Design review of a minibinder against a Bacteroidales conserved domain protein

The starting design was a helical minibinder of 89 residues. It laid its second and third helices across strands and neighbouring loops of its target, a conserved domain protein from Bacteroidales. All structures and binding outcomes here were predicted by computation, and none came from an assay.

The target sequence, possibly one domain of the protein: MLDFSNTMNNHHFALNDVELRILQPVFLEFHAKTGLSIDEYGDTRLIPQNLELLINLANDYIKTLDKQSMKIVIEFIKNLRPMIIDKNTIWVSGD

The starting design: MSREEQRRILEEARALIREGIRRGTISEATAARAHRGMKRVMRSLGMPEATTHAFIMNYHRHVDAGDLSVAFLRQIEAIANDLLRRVDA

In silico complex, binder last:
Amino acid sequence: MLDFSNTMNNHHFALNDVELRILQPVFLEFHAKTGLSIDEYGDTRLIPQNLELLINLANDYIKTLDKQSMKIVIEFIKNLRPMIIDKNTIWVSGD
Amino acid sequence: MSREEQRRILEEARALIREGIRRGTISEATAARAHRGMKRVMRSLGMPEATTHAFIMNYHRHVDAGDLSVAFLRQIEAIANDLLRRVDA
């Protein structure tokens, strides 16, 4: 389970193991570009520019997916977008 | 996850919190480890997601405020004790 939380607006969502597996290529490319690790075994803080990059990478990744995987990535983007608040960090915390 | 594994995770998390209380300080990394273990067991016990969400949010608010005080650690310990009672019920 990976939890995304924004304490400023009380927004929260979680990724289960299936969703994490599908999203791994996005998180790996994010790491390659930023040096930040998003994984199920740690805590990371992300700034708004990091979230914008994640959404851009996820949108490009959708182009390679079947319909079921695409729905998962679309839902991730939908849940992540309200987290983007100027000058605000979010928590990404694993197990 | 078995009841035995749930108990082991909670006892480890509680031990980390109790050490922080005893020393009067805990590192953010150590507190996060205890918090993740407790969160994992809450979900394994099938607690309502709203309860788990409130636990996550309250923890992150305190960390954001720089509040890993003994008073806050005692609140975390009380939750760990409550979860252990549920495991042992």

On the binder's second helix, Arg36, Lys39, Arg40 and Arg43 faced an acidic patch formed by target Asp3, Asp43 and Asp95. On the third helix, His53, Ile56, Met57 and Arg61 lay along the target's stretch from Asp3 to His12, while His60, Val63 and Asp64 gathered around target Trp91. Each mutant was made from, and compared with, the parent sequence, meaning the best design up to that point.

The first mutant changed binder arginine 43 to glycine. Arg43 had rested against target Met1 and formed a salt bridge with target Asp3. In terms of predicted binding, this was a large step backward. The binder could not be placed on the target with confidence. Glycine has no side chain, so the loss of both contacts was a plausible cause.

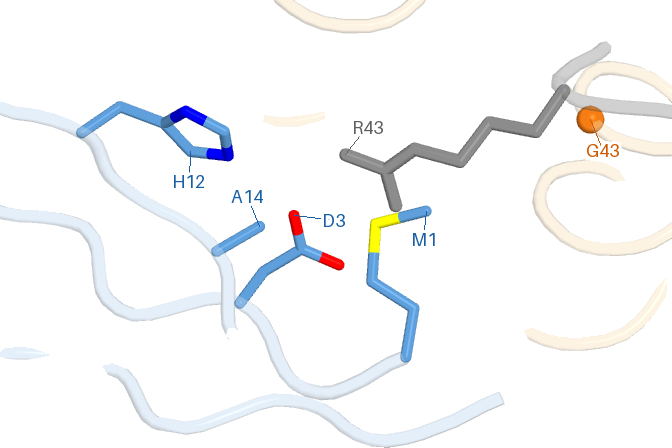
Arginine 43 to glycine near target Met1, Asp3 and His12, with the old side chain in gray, the new residue in orange and target residues in blue. Only one of the repeated predictions is pictured each time, with dashes for its possible hydrogen bonds; the text follows the consensus of the predictions, so the two can differ.

The next change took the same Asp3 partner, binder arginine 43, to isoleucine. Modelled binding was greatly diminished, and no reliable bound arrangement emerged. A hydrophobic side chain might have suited target Met1, but it could not replace the salt bridge.

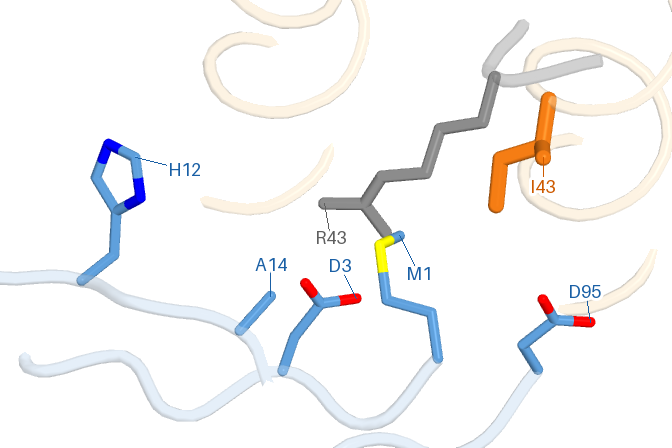
Arginine 43 to isoleucine, with target Met1, Asp3 and Asp95.

A double mutant changed binder isoleucine 56 to lysine and histidine 60 to methionine. Ile56 had lain against target Asp3 and His12, while His60 had hydrogen bonded to target Ser5 and touched Trp91. The computed verdict was strongly destabilizing for binding. The binder's position became uncertain, and the effects of the two changes could not be separated.

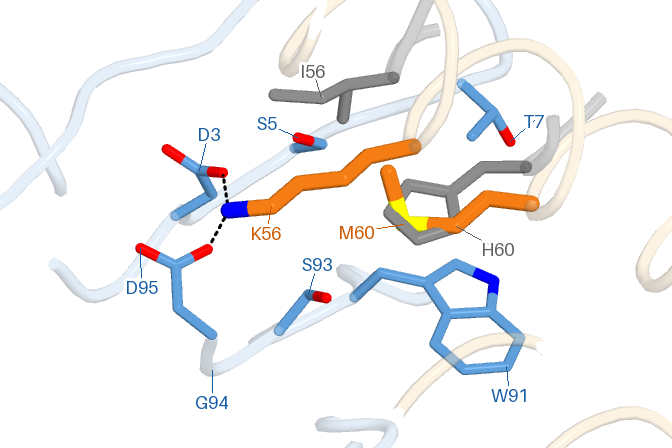
Isoleucine 56 to lysine and histidine 60 to methionine, with target Asp3, Ser5 and Trp91.

On the binder's first helix, leucine 16 to glutamine altered a residue with no lasting target contact. This mutant showed better predicted binding and became the parent sequence. Gln16 also stayed off the target, although binder Arg36 gained contact with target Gly42. A subtle adjustment of the helices was possible, but no direct contact explained the gain.

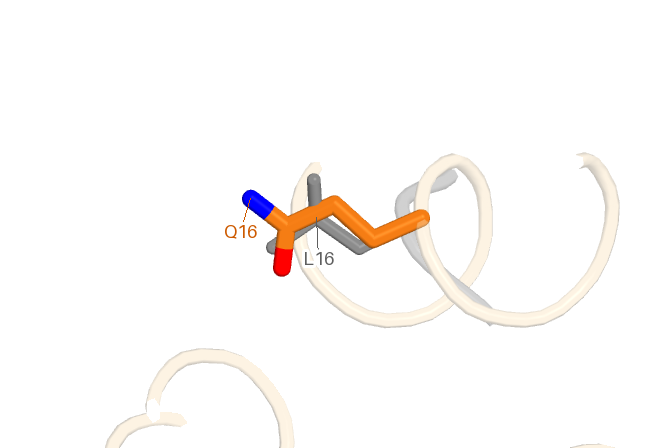
Leucine 16 to glutamine, with no target residue near enough to be drawn.

Binder glutamate 28 to serine replaced a second-helix residue that had formed a salt bridge with target Arg45. There was reason to expect weaker binding, and the change was dropped. Ser28 made no consistent target contact, and binder Arg36 lost its contact with target Gly42. The missing charge pair probably contributed.

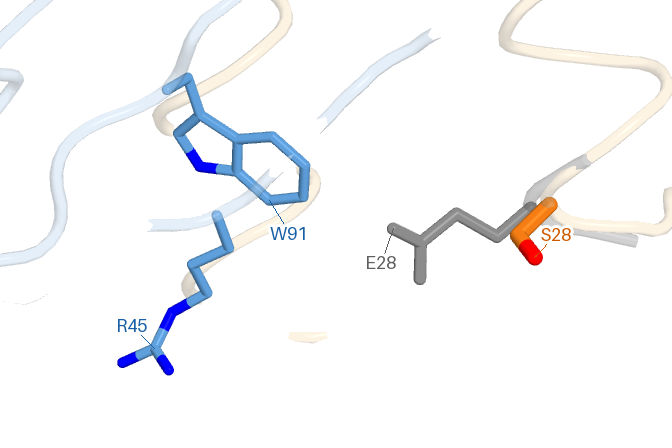
Glutamate 28 to serine, with target Arg45 and Trp91.

Binder arginine 43 to lysine put a different positive side chain at the site that touched target Met1 and Asp3. For modelled binding, it was a major setback from the parent sequence, and it gave no trustworthy placement. Charge alone was apparently insufficient, which suggested a need for arginine's reach or its broad, hydrogen-bonding guanidinium group.

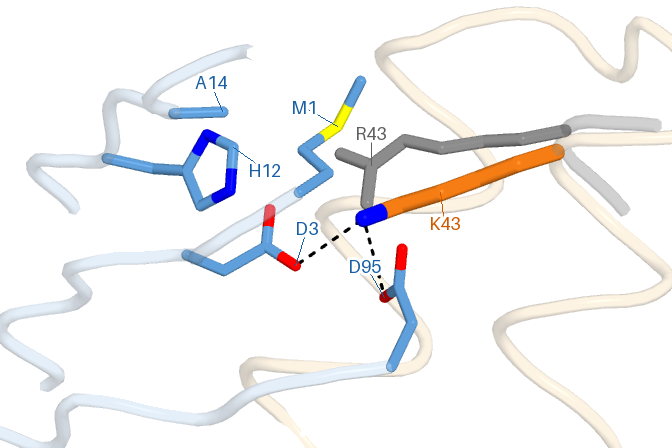
Arginine 43 to lysine, with target Met1, Asp3 and Asp95.

Binder histidine 60 to phenylalanine exchanged the ring that bonded to target Ser5 and leaned on Trp91. Predicted binding was enhanced, and the change was carried forward alongside Gln16. Phe60 gave up the hydrogen bond but sat against target Asp43, Trp91 and Ser93. The larger, nonpolar ring may have covered this strand surface more fully.

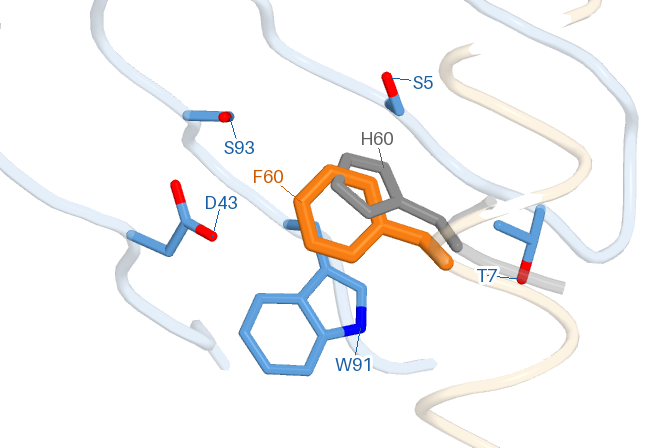
Histidine 60 to phenylalanine, with target Ser5, Asp43, Trp91 and Ser93.

Binder arginine 36 to leucine replaced a side chain that paired with target Asp43 and lay along Gly42, Gly94 and Asp95. The prediction was a severe destabilization of binding. Leu36 only grazed target Tyr41 and Gly94. Binder Lys39 and Arg43 picked up contacts with target Asp95, but these apparently could not make up for a short, nonpolar residue in an acidic site.

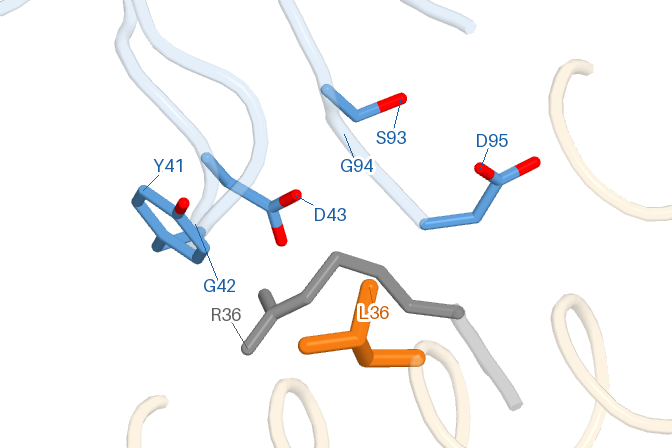
Arginine 36 to leucine, with target Tyr41, Asp43, Gly94 and Asp95.

Two third-helix changes came together, histidine 53 to arginine and tyrosine 59 to phenylalanine. His53 had rested on target His12, and Tyr59 had only brushed target Asp43. The mutant showed better computed binding, and both changes entered the parent sequence. Arg53 stayed on His12, while Phe59 had no persistent target contact. Target Asp43 gained packing with binder Arg36 and lost it with Phe60, and binder Met57 lost contact with target Asn6. Added positive charge may have suited this acidic target, but neither change could be credited alone.

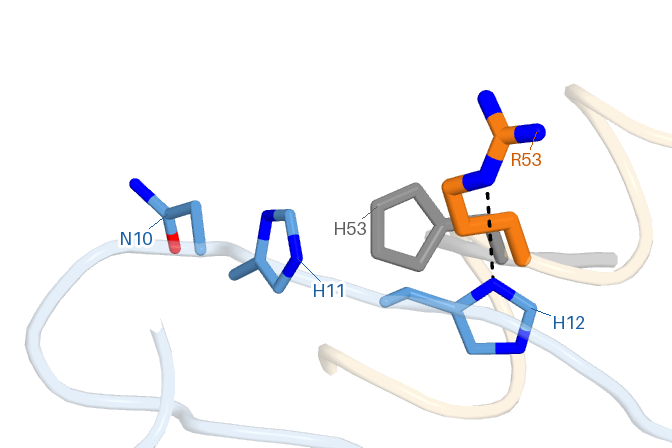
Histidine 53 to arginine, with target Asn10, His11 and His12.

Binder phenylalanine 60 to histidine restored the original residue where Phe60 now touched target Trp91 and Ser93. Binding was expected to be neither stronger nor weaker, and Phe60 was retained. His60 recovered its hydrogen bond to target Ser5 and kept Trp91, while binder Ile56 regained contact with target His12. Phenylalanine's earlier advantage thus seemed to depend on the surrounding sequence.

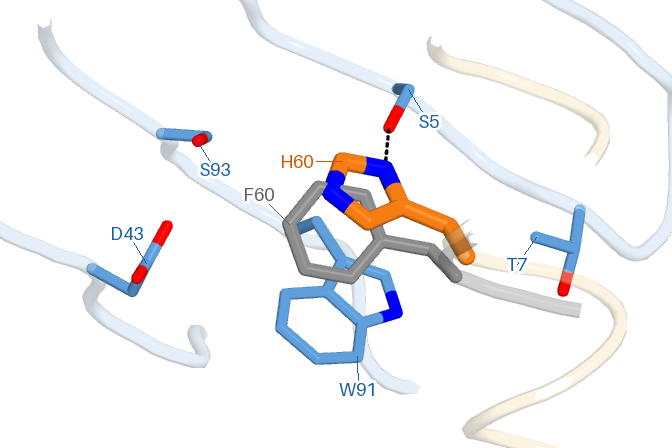
Phenylalanine 60 to histidine, with target Ser5, Trp91 and Ser93.

Binder arginine 53 to tyrosine altered the residue lying on target His12. In predicted binding, it was a step back from the parent sequence. Tyr53 still touched His12, and binder Glu49 no longer sat near the like charge of target Asp3. These contacts did not explain the decline, though the lost positive charge might have.

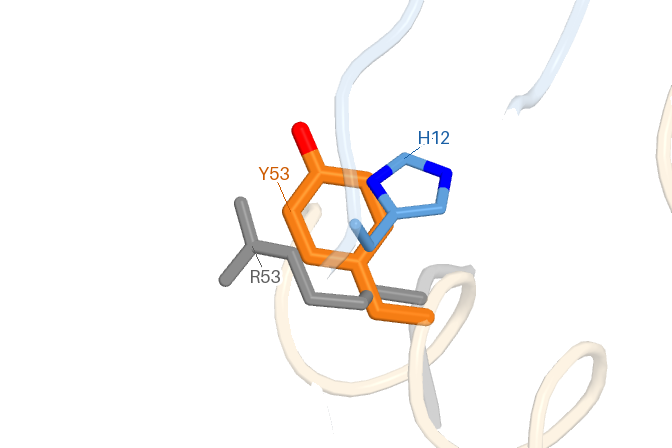
Arginine 53 to tyrosine, with target His12.

Another mutant combined binder arginine 43 to leucine with phenylalanine 60 to isoleucine. Arg43 had engaged target Met1 and Asp3, and Phe60 had covered target Trp91 and Ser93. Computed binding fell sharply, with no dependable docked position. The earlier Arg43 mutants suggested that losing the arginine could have sufficed, leaving the effect of Ile60 unknown.

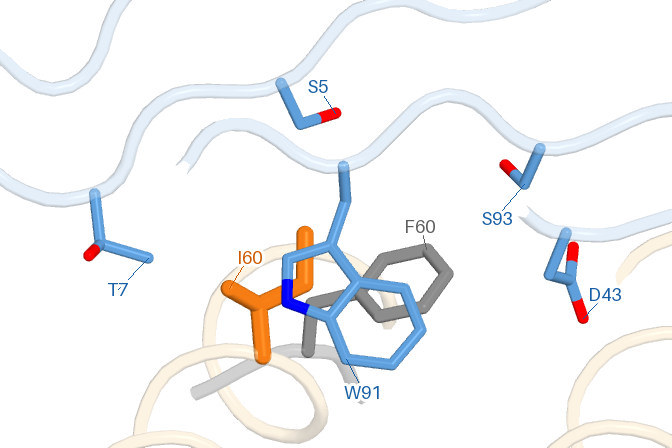
Phenylalanine 60 to isoleucine, with target Asp43, Trp91 and Ser93.

Binder lysine 39 to serine followed. Lys39 had formed a salt bridge with target Asp3 and hydrogen bonds to the side chain of Ser93 and the backbone of Ser93 and Gly94. The change was predicted to be highly destabilizing for binding, and the complex could not be modelled confidently. Serine was probably too short to link these parts of the target, and it lacked the charge.

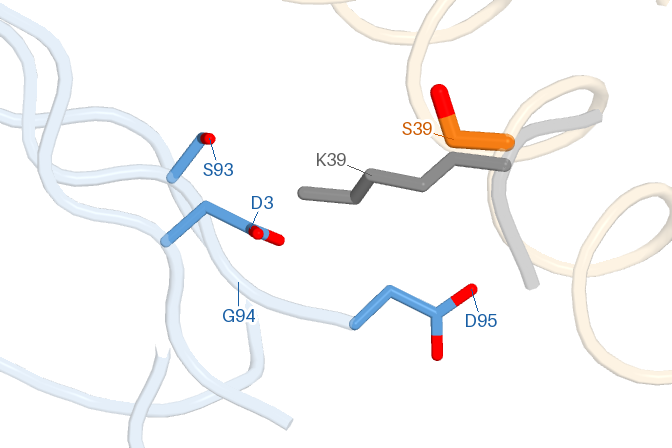
Lysine 39 to serine, with target Asp3, Ser93, Gly94 and Asp95.

Binder valine 63 to aspartate changed a residue nestled against target Trp91. The mutant showed much poorer modelled binding. Asp63 hardly reached the tryptophan, and a carboxylate, which prefers water, was probably ill suited to that largely nonpolar ring.

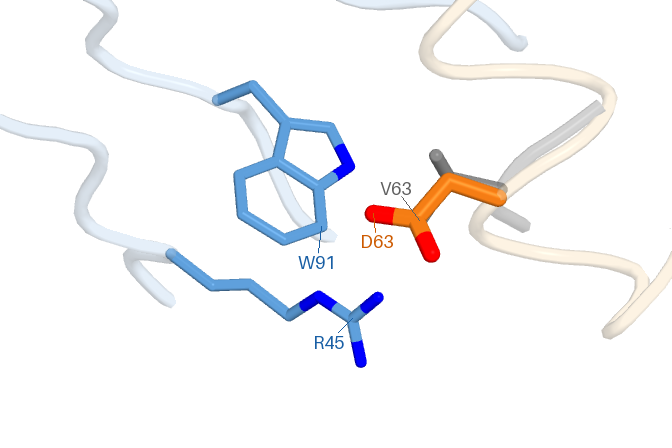
Valine 63 to aspartate, with target Arg45 and Trp91.

Binder arginine 53 to phenylalanine put a nonpolar ring at the contact with target His12. The prediction gave reason to expect weaker binding. Phe53 touched target His11 as well as His12, binder Met57 regained target Asn6, and binder Glu49 was no longer close to target Asp3. The added packing evidently did not replace what arginine supplied, perhaps its charge.

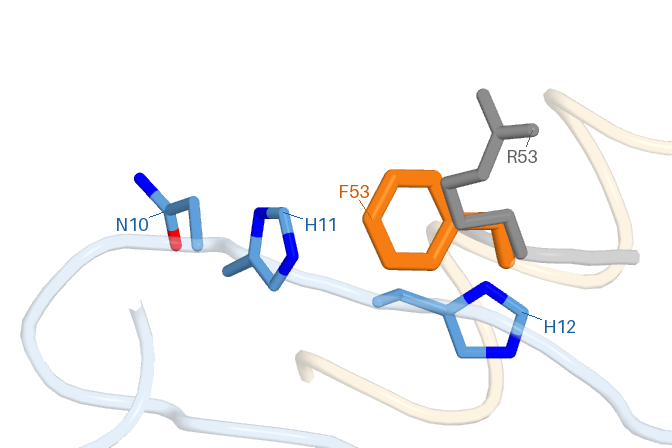
Arginine 53 to phenylalanine, with target Asn10, His11 and His12.

On the second helix, arginine 36 to glutamine was paired with serine 44 to aspartate. Arg36 had held its salt bridge to target Asp43 amid Gly42, Gly94 and Asp95, whereas Ser44 had no regular target contact. In terms of computed binding, the pair was a large step backward. Gln36 made only a hydrogen bond to Asp43, and Asp44 stayed off the target. Binder Lys39 gained contact with target Asp95, as did binder Phe60 with target Asp43. The lost salt bridge was a likely cause, but the added negative charge could also have contributed.

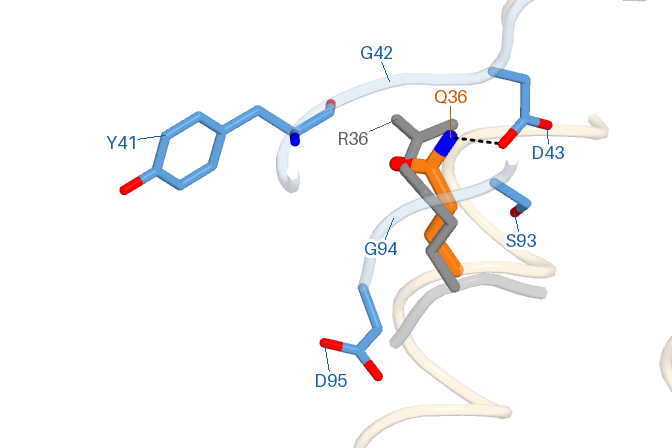
Arginine 36 to glutamine, with target Gly42, Asp43, Gly94 and Asp95.

Binder valine 63 to methionine lengthened a side chain that touched target Trp91. Predicted binding was essentially unaffected, and Val63 stayed. Met63 kept the contact, suggesting that nonpolar character mattered more here than exact shape.

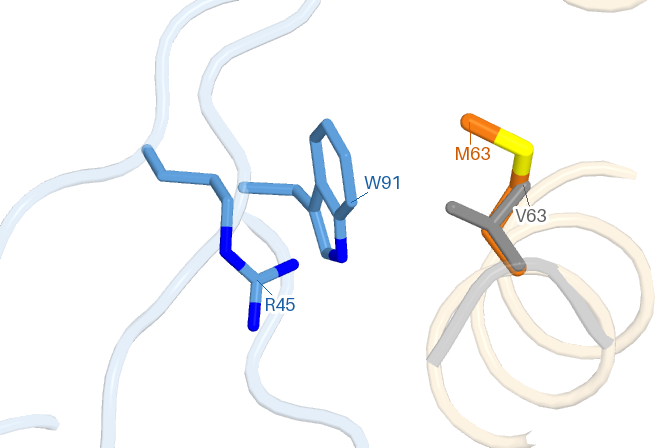
Valine 63 to methionine, with target Arg45 and Trp91.

Alanine 78 to serine changed a site on the binder's fourth helix with no stable target contact. The computed verdict was neutral for binding, and the change was not kept. Binder Lys39 gained contact with target Asp95, but Ser78 remained outside the interface, which probably explained the lack of effect.

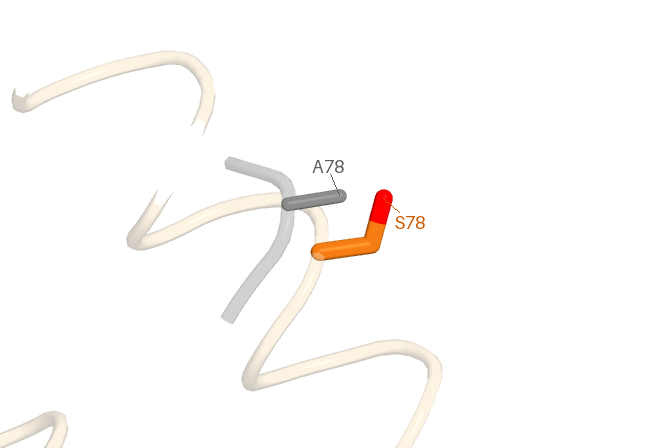
Alanine 78 to serine, with no target residue near enough to be drawn.

Binder arginine 53 to asparagine placed a shorter, polar side chain at the contact with target His12. This mutant showed poorer predicted binding. Asn53 kept the contact, and binder Glu49 again ceased to lie near target Asp3. As with the two aromatic replacements, lost charge or reach was a possible reason that the contacts did not establish.

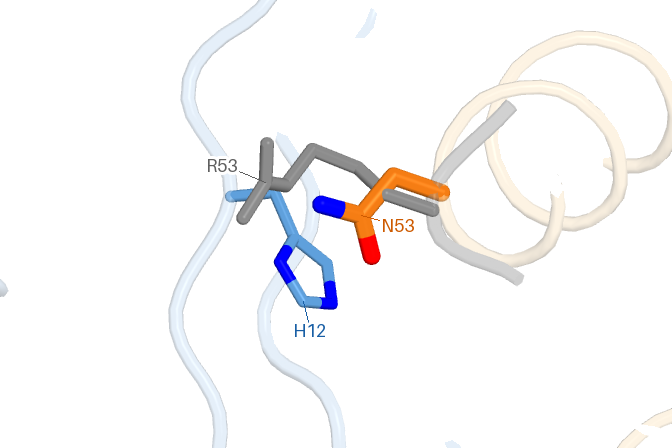
Arginine 53 to asparagine, with target His12.

The best design overall carried leucine 16 to glutamine, histidine 53 to arginine, tyrosine 59 to phenylalanine and histidine 60 to phenylalanine. It was predicted to bind far better than the starting design, with a confidently modelled interface.

Its sequence: MSREEQRRILEEARAQIREGIRRGTISEATAARAHRGMKRVMRSLGMPEATTRAFIMNFFRHVDAGDLSVAFLRQIEAIANDLLRRVDA

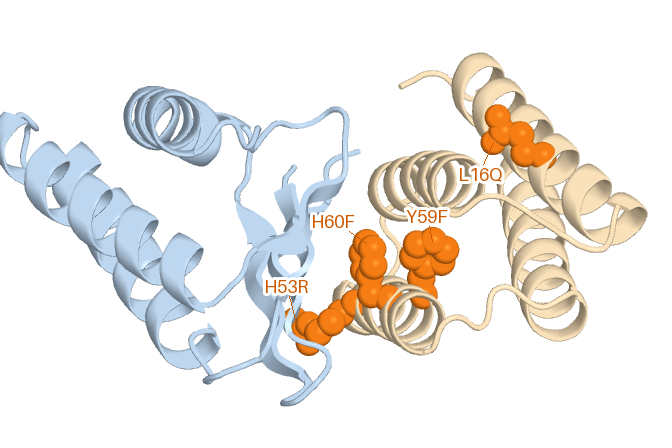
The whole final complex, with the target in pale blue, the binder in pale orange and the side chains that differ from the start as orange spheres.

The predictions favored a binder that met the target's acidic patch with long, positive side chains: Arg36 at target Asp43, Lys39 between target Asp3, Ser93 and Gly94, and Arg43 at target Asp3 and Met1. Around target Trp91, they favored a nonpolar residue at binder position 63, either valine or methionine, and a ring at 60, where phenylalanine and histidine ended up comparable. Beside target His12, arginine at binder position 53 did better than tyrosine, phenylalanine or asparagine. Binder Arg40, Ile56, Met57, Arg61 and Asp64 also lined the interface but were never changed alone, so their preferences remained open. Gln16 was favored without touching the target, and Glu28 was preferred to serine, although its salt bridge was not among the final contacts.

The predictions argued against replacing binder Arg36, Lys39 or Arg43, even with lysine at 43, and against aspartate at 63. They also cautioned against judging a change by added contacts alone, since phenylalanine at 53 touched more of the target yet was expected to bind less well.